The target is the Smr domain of endonuclease MutS2 from Helicobacter pylori.

Target sequence: LDLRGQRSEEALDLLDAFLNDALLGGFEEVLICHGKGSGILEKFVKEFLKNHPKVVSFSDAPINLGGSGVKIVKL

Starting nanobody, numbered sequentially along the chain: QVQLQESGGGLVQAGGSLRLSCTTSGFTLSSFLLSWFRQAPGEEREFVGAIYDDGDDTYYADSVKGRFTISRDNAKNTFYLQMNSLKTEDTAVYYCAALDLRSPSIEGAWYWGQGTQVTVSS

All structures and outcomes here are computed predictions, with nothing measured by experiment.

## Round 1: L99Y

What happens when Leu99, in the binder's CDR3 loop, becomes tyrosine?

The L99Y variant ranks lower than the starting design, which remains the parent sequence. Leu99 rests against the target's Leu65, a match between two aliphatic side chains. With tyrosine, the complex cannot be modelled reliably. The larger ring may not fit, though there are no new contacts to confirm this.

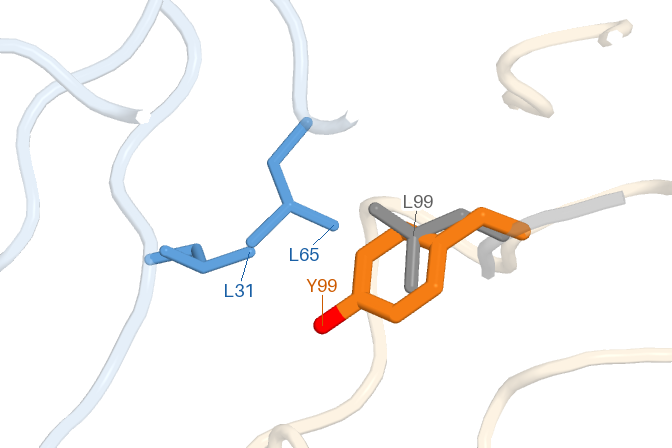
L99Y is shown with the old side chain in gray, the new one in orange, and target residues Leu31 and Leu65 in blue. In every panel, a dashed line is a polar contact in that particular model; the description keeps to bonds found in a majority of the models.

## Round 2: L101V and P104I

How does the binder fare with two CDR3 mutations, L101V and P104I?

It ranks lower, and neither is kept. In the parent sequence, Leu101 forms a backbone-to-backbone hydrogen bond with target Leu1 and touches Cys33, while Pro104 lies against target Phe18 and Phe27. The variant has no dependable binding pose, and the effects of the two mutations cannot be separated.

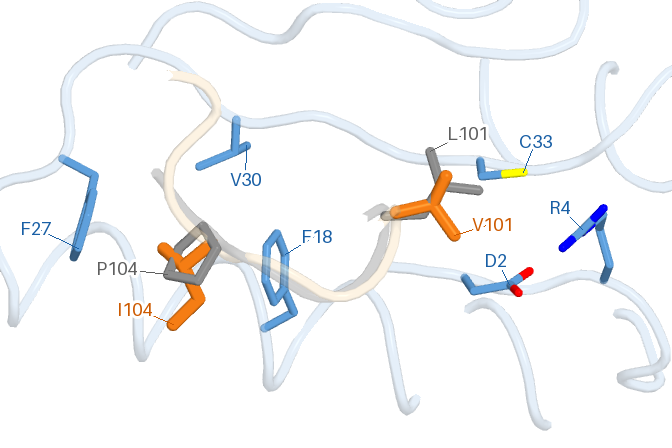
L101V and P104I appear with target residues Asp2, Arg4, Phe18, Phe27, Val30 and Cys33.

## Round 3: A109G

What does A109G, the removal of a methyl group in CDR3, do?

The design ranks far higher and becomes the parent sequence. Neither alanine nor glycine makes a lasting contact with the target here, although the binder's Tyr59 gains a contact with target Ile63. Glycine allows backbone shapes that alanine disfavors, so it may help the loop settle. The contacts alone do not explain so large a gain.

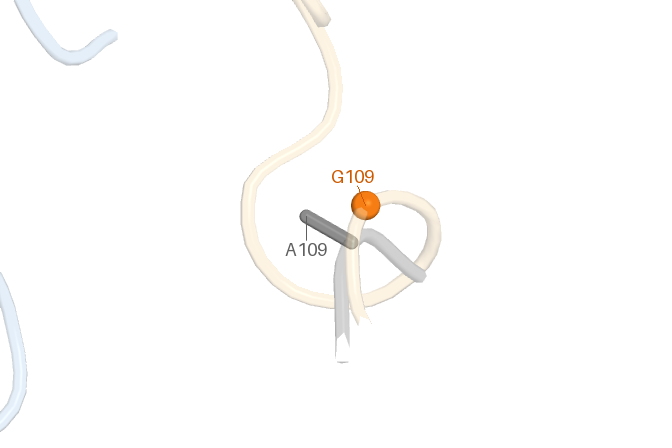
A109G is shown with no target residue close enough to draw.

## Round 4: P104V and W110T

What comes of pairing P104V with W110T in CDR3?

The pair ranks lower and is dropped. Val104 keeps proline's contacts with target Phe18 and Phe27 and adds Ala22. However, Thr110 loses the contact that tryptophan makes with target Leu65, and the binder's Ile106 no longer meets target Val30. The lost hydrophobic packing plausibly outweighs the addition, but neither mutation is tested alone.

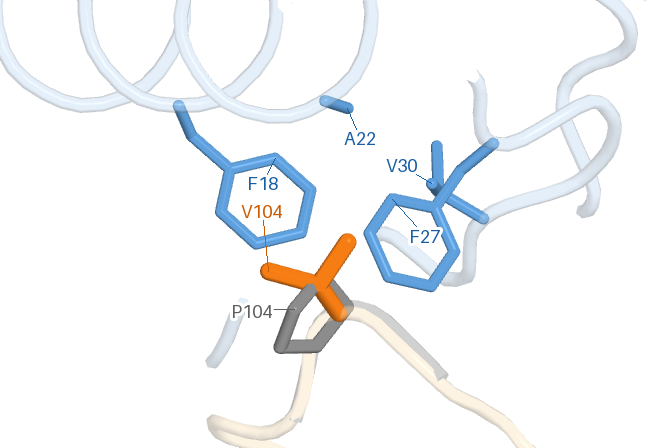
P104V is seen beside target residues Phe18, Ala22, Phe27 and Val30.

## Round 5: Y52D and I106K

What if Y52D in CDR2 and I106K in CDR3 each introduce a charge?

This variant ranks far lower, so the parent sequence stands. Tyr52 normally hydrogen-bonds to the backbone of target Gly66 and leans on Gly66 and Val70. Ile106 nestles among target Glu29, Val30, Leu31, Leu65 and Ile72. No trustworthy pose emerges for the variant. Burying charges against these largely nonpolar surfaces is probably costly, although either mutation could dominate.

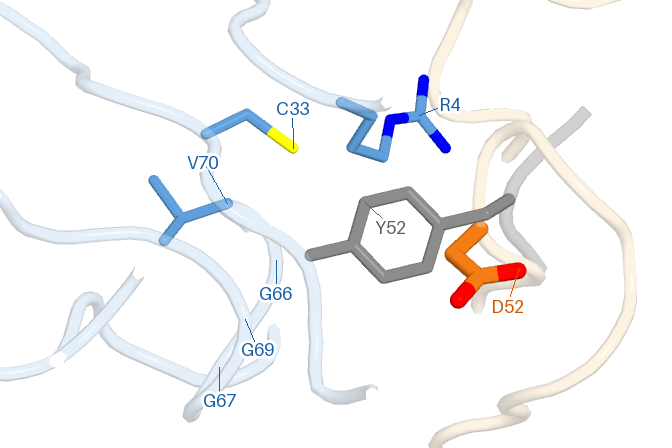
Y52D, with the variant laid onto the earlier design's pose, appears with target residues Arg4, Cys33, Gly66, Gly67, Gly69 and Val70.

## Round 6: Y59F and P104I

Where does the design stand with Y59F in CDR2 and P104I in CDR3?

It ranks higher, and both mutations enter the parent sequence. Lacking a hydroxyl, Phe59 gives up hydrogen bonds to target Lys36 and the Gly66 backbone. It also loses packing against Lys36 and Gly67 while staying on Ile63 and Gly66. Ile104 retains target Phe18 and Phe27 and reaches Asp21 and Ala22 on the helix. The binder's Leu101 also gains a backbone hydrogen bond with target Asp2. Wider coverage of the helix may offset the losses, but the gain belongs to the pair.

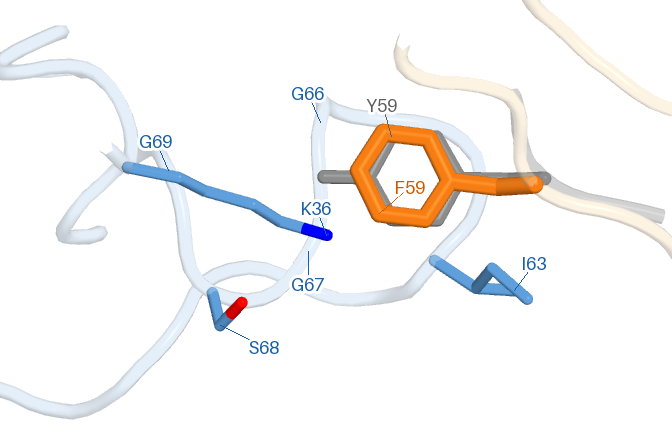
Y59F is shown among target residues Lys36, Ile63, Gly66, Gly67, Ser68 and Gly69.

## Round 7: I104R

How does arginine compare with isoleucine at binder position 104?

I104R ranks lower, and isoleucine stays. Arginine still lies along target Phe18, Asp21 and Phe27, but it loses Ala22 and shows no salt bridge with Asp21. Despite that acidic neighbor, the patch seems to prefer a nonpolar side chain.

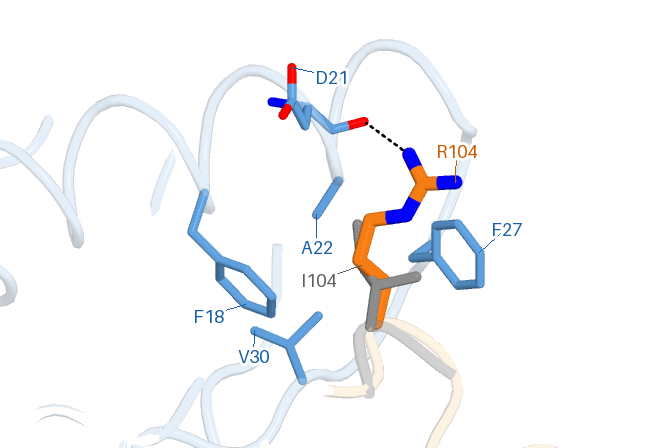
I104R appears with target residues Phe18, Asp21, Ala22, Phe27 and Val30.

## Round 8: S103A

What is the effect of S103A, which takes a hydroxyl out of CDR3?

The variant ranks about level with the parent sequence and is not adopted. Serine and alanine both merely graze target Leu1 and Phe18, which suggests that the hydroxyl contributes little.

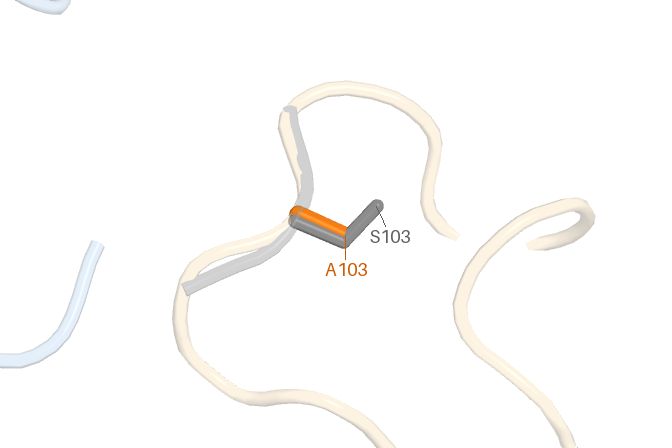
S103A is shown without target residues, as none is near enough to draw.

## Round 9: F59Y and W110K

What follows when F59Y restores the CDR2 tyrosine and W110K puts lysine in CDR3?

Together they rank lower and are discarded. Tyr59 regains its hydrogen bond to the target's Gly66 backbone and its packing against Lys36 and Gly67. Lys110, however, only brushes target Leu65, where tryptophan rests. As in round 4, losing that broad ring may be the cost, though a second mutation again clouds the inference.

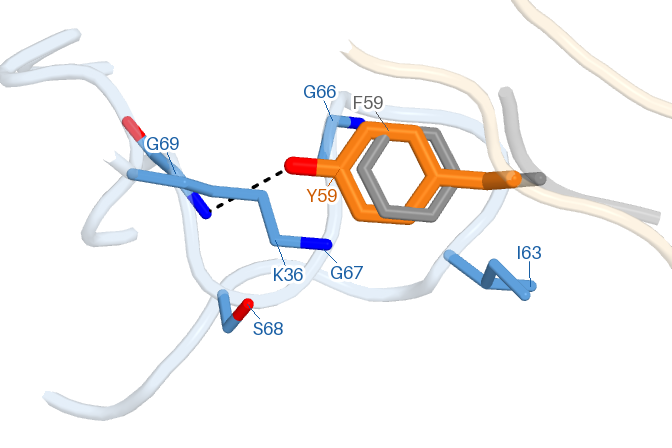
F59Y is seen with target residues Lys36, Ile63, Gly66, Gly67, Ser68 and Gly69.

## Round 10: L99D and S103M

How do the CDR3 mutations L99D and S103M affect the design?

It ranks far lower, leaving the parent sequence unchanged. Beforehand, Leu99 sits against target Leu65 and Ser103 skims target Leu1 and Phe18. Afterward, the binder cannot be placed with confidence. Aspartate is a poor chemical partner for leucine, and methionine may be too bulky for position 103, so either or both could be responsible.

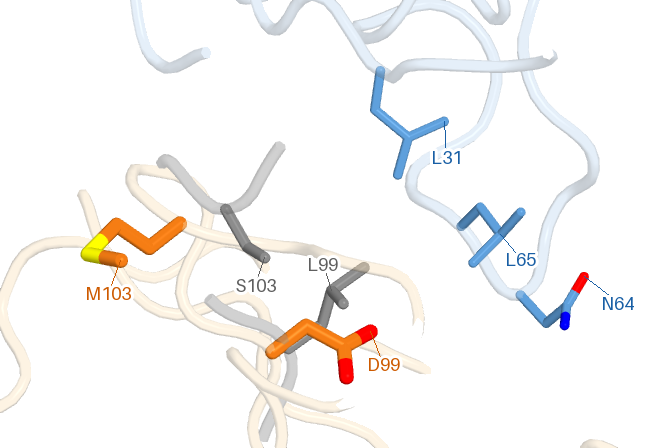
L99D and S103M, with the variant laid onto the earlier design's pose, appear with target residues Leu31, Asn64 and Leu65.

## Round 11: D56S

What happens when D56S removes a negative charge from CDR2?

The result ranks higher and is carried forward as the parent sequence. Neither Asp56 nor Ser56 touches the target consistently, but the binder's nearby Phe59 now meets target Gly67. Serine may ease repulsion in a binder loop that also holds Asp53, Asp54 and Asp57, although the contacts do not establish a cause.

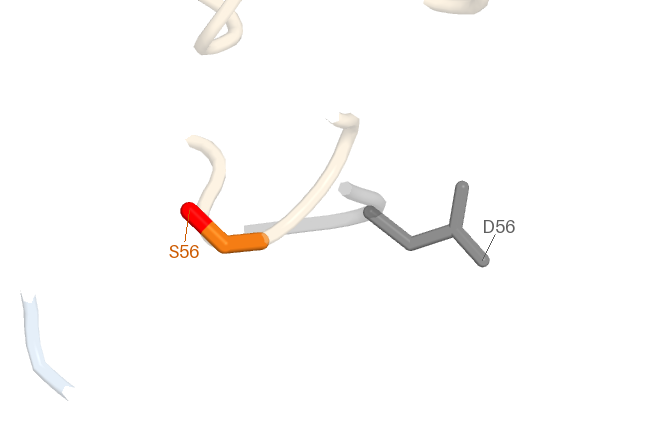
D56S is shown with no target residue in drawing range.

## Round 12: S103L

How does leucine do in place of the binder's Ser103?

S103L ranks far lower and is set aside. Like serine, leucine makes only glancing contact with target Leu1 and Phe18, so the contacts leave the drop unexplained. Since alanine is tolerated and the methionine-containing pair is not, a larger side chain here may disturb the shape of CDR3.

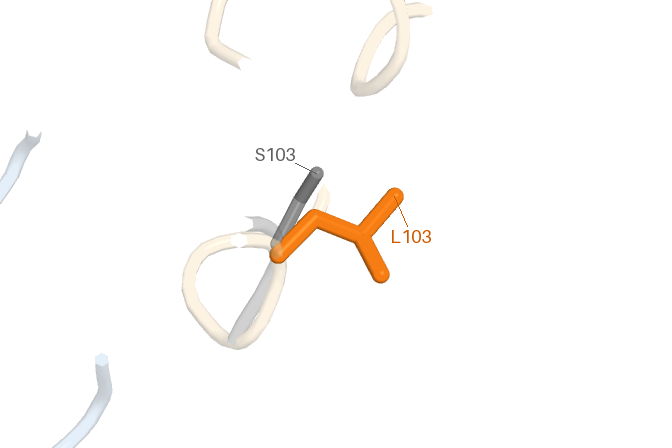
S103L appears with no target residue near enough to include.

## Round 13: I106L

What does exchanging isomers through I106L do in CDR3?

The exchange ranks lower, so Ile106 is retained. Isoleucine touches Glu29, Val30 and Leu31 on a target strand, as well as Leu65 in a loop. Leucine keeps only Glu29 and Leu31, and the binder's Ser105 loses its contact with target Phe27. With size unchanged, the position of the side chain's branch appears to matter.

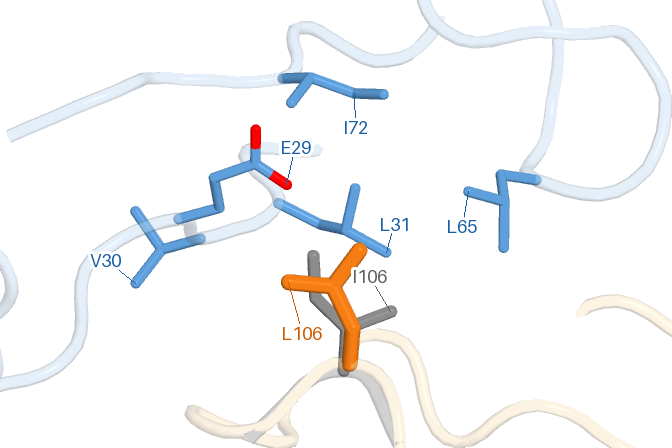
I106L is shown with target residues Glu29, Val30, Leu31, Leu65 and Ile72.

## Round 14: I104F

What about an aromatic ring at binder position 104, through I104F?

The ranking is about the same, and the parent sequence keeps isoleucine. Phenylalanine covers the same target residues, Phe18, Asp21, Ala22 and Phe27, while the backbone hydrogen bond between binder Leu101 and target Asp2 disappears. The ring seems to offer no net advantage, even beside aromatic partners.

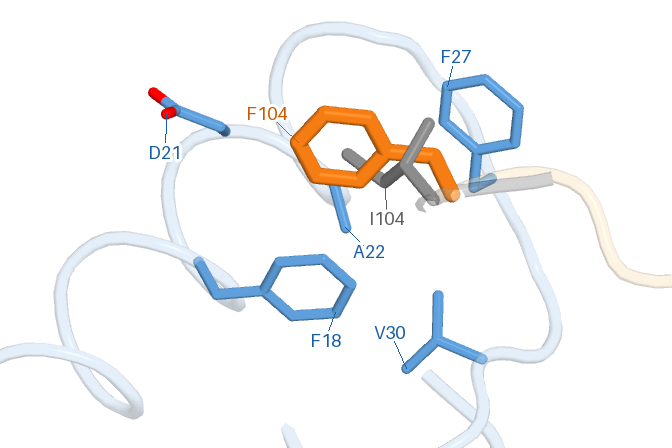
I104F is seen beside target residues Phe18, Asp21, Ala22, Phe27 and Val30.

## Round 15: I104L

And how does I104L fare at that same CDR3 position?

It ranks roughly even with the parent sequence and is not taken up. Leucine preserves the contacts with target Phe18, Asp21, Ala22 and Phe27, and binder Leu101 again loses its backbone bond to target Asp2. This patch appears less particular about hydrophobic shape than the one around the binder's Ile106.

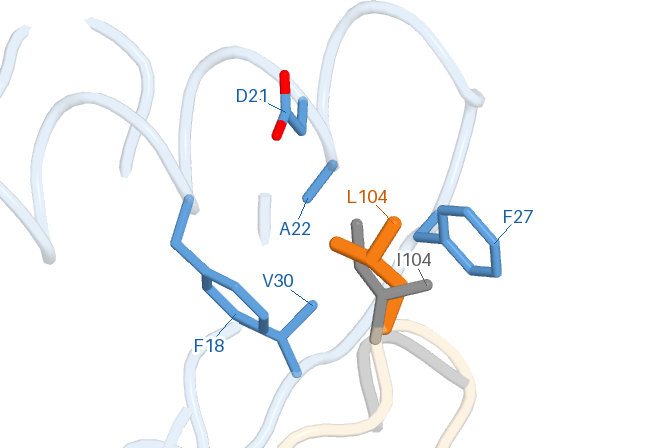
I104L appears among target residues Phe18, Asp21, Ala22, Phe27 and Val30.

## Round 16: S103A

What does S103A do now that the parent sequence carries Ser56?

Once more the design ranks about the same, and Ser103 stays. Either side chain makes only faint contact with target Leu1 and Phe18, supporting the idea that small size matters more here than the hydroxyl.

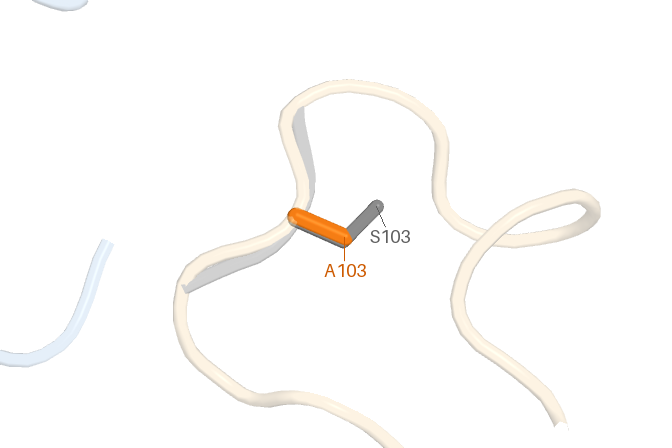
S103A is pictured with no target residue close enough to show.

## Round 17: I106V

What results from shortening the binder's Ile106 to valine?

I106V ranks lower and is not kept. Valine holds on to target Val30 and Leu31 but loses Glu29 and Leu65. It branches as isoleucine does but is a carbon shorter. Taken with the leucine result, this suggests that the site favors both isoleucine's branching and its reach.

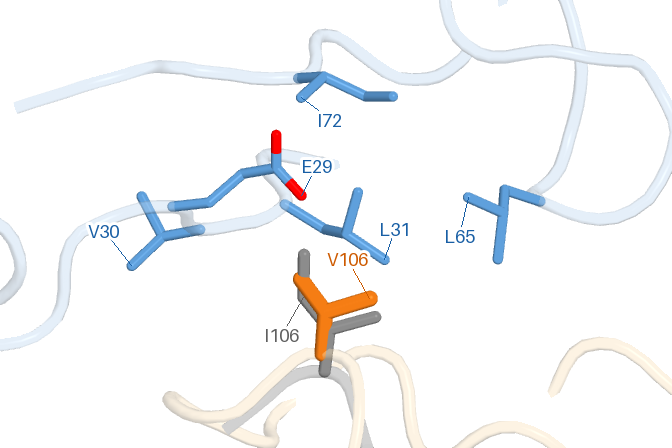
I106V is shown beside target residues Glu29, Val30, Leu31, Leu65 and Ile72.

## The resulting design

Which design comes out on top?

The parent sequence from round 11, carrying D56S, Y59F, P104I and A109G, is the best overall. It ranks far higher than the start, and its interface is predicted with confidence.

Final sequence: QVQLQESGGGLVQAGGSLRLSCTTSGFTLSSFLLSWFRQAPGEEREFVGAIYDDGSDTFYADSVKGRFTISRDNAKNTFYLQMNSLKTEDTAVYYCAALDLRSISIEGGWYWGQGTQVTVSS

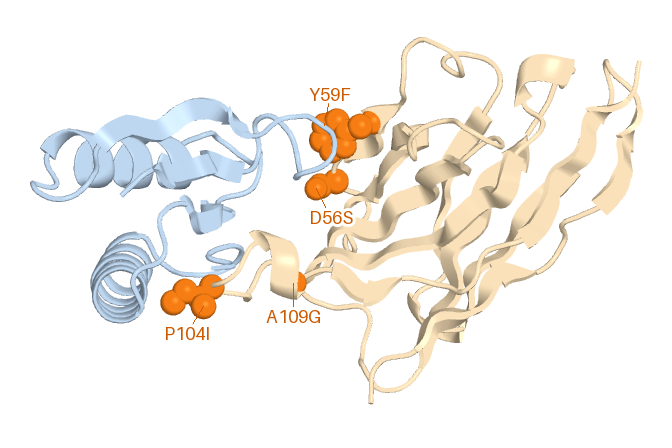
The whole final complex has the target in pale blue and the binder in pale orange, with side chains that differ from the start as orange spheres.

What does this target want from a binder?

The predictions favor a hydrophobic CDR3. The binder's Leu99, Ile106 and Trp110 gather around target Leu65, joined by Leu33 from CDR1. Position 106 prefers isoleucine even over leucine or valine, whereas position 104 accepts isoleucine, leucine or phenylalanine against target Phe18 and Phe27. Binder Leu101 pairs its backbone with target Leu1 and Asp2.

Aromatic binder residues Phe47, Tyr52 and Phe59 line the target loop from Ile63 to Gly67. The modelled polar contacts, untested by mutation, include a hydrogen bond from binder Ser31 to target Asp2 and salt bridges from binder Asp53 and Asp54 to target Arg4 and from binder Asp57 to target Lys36.

Where the binder has little direct contact, the predictions favor glycine at 109, serine over aspartate at 56, and a small residue at 103. They argue against bulk at 103 and arginine at 104. Leu99 is best kept, as are Tyr52, Leu101 and Trp110, although the evidence for those last three comes only from paired mutations.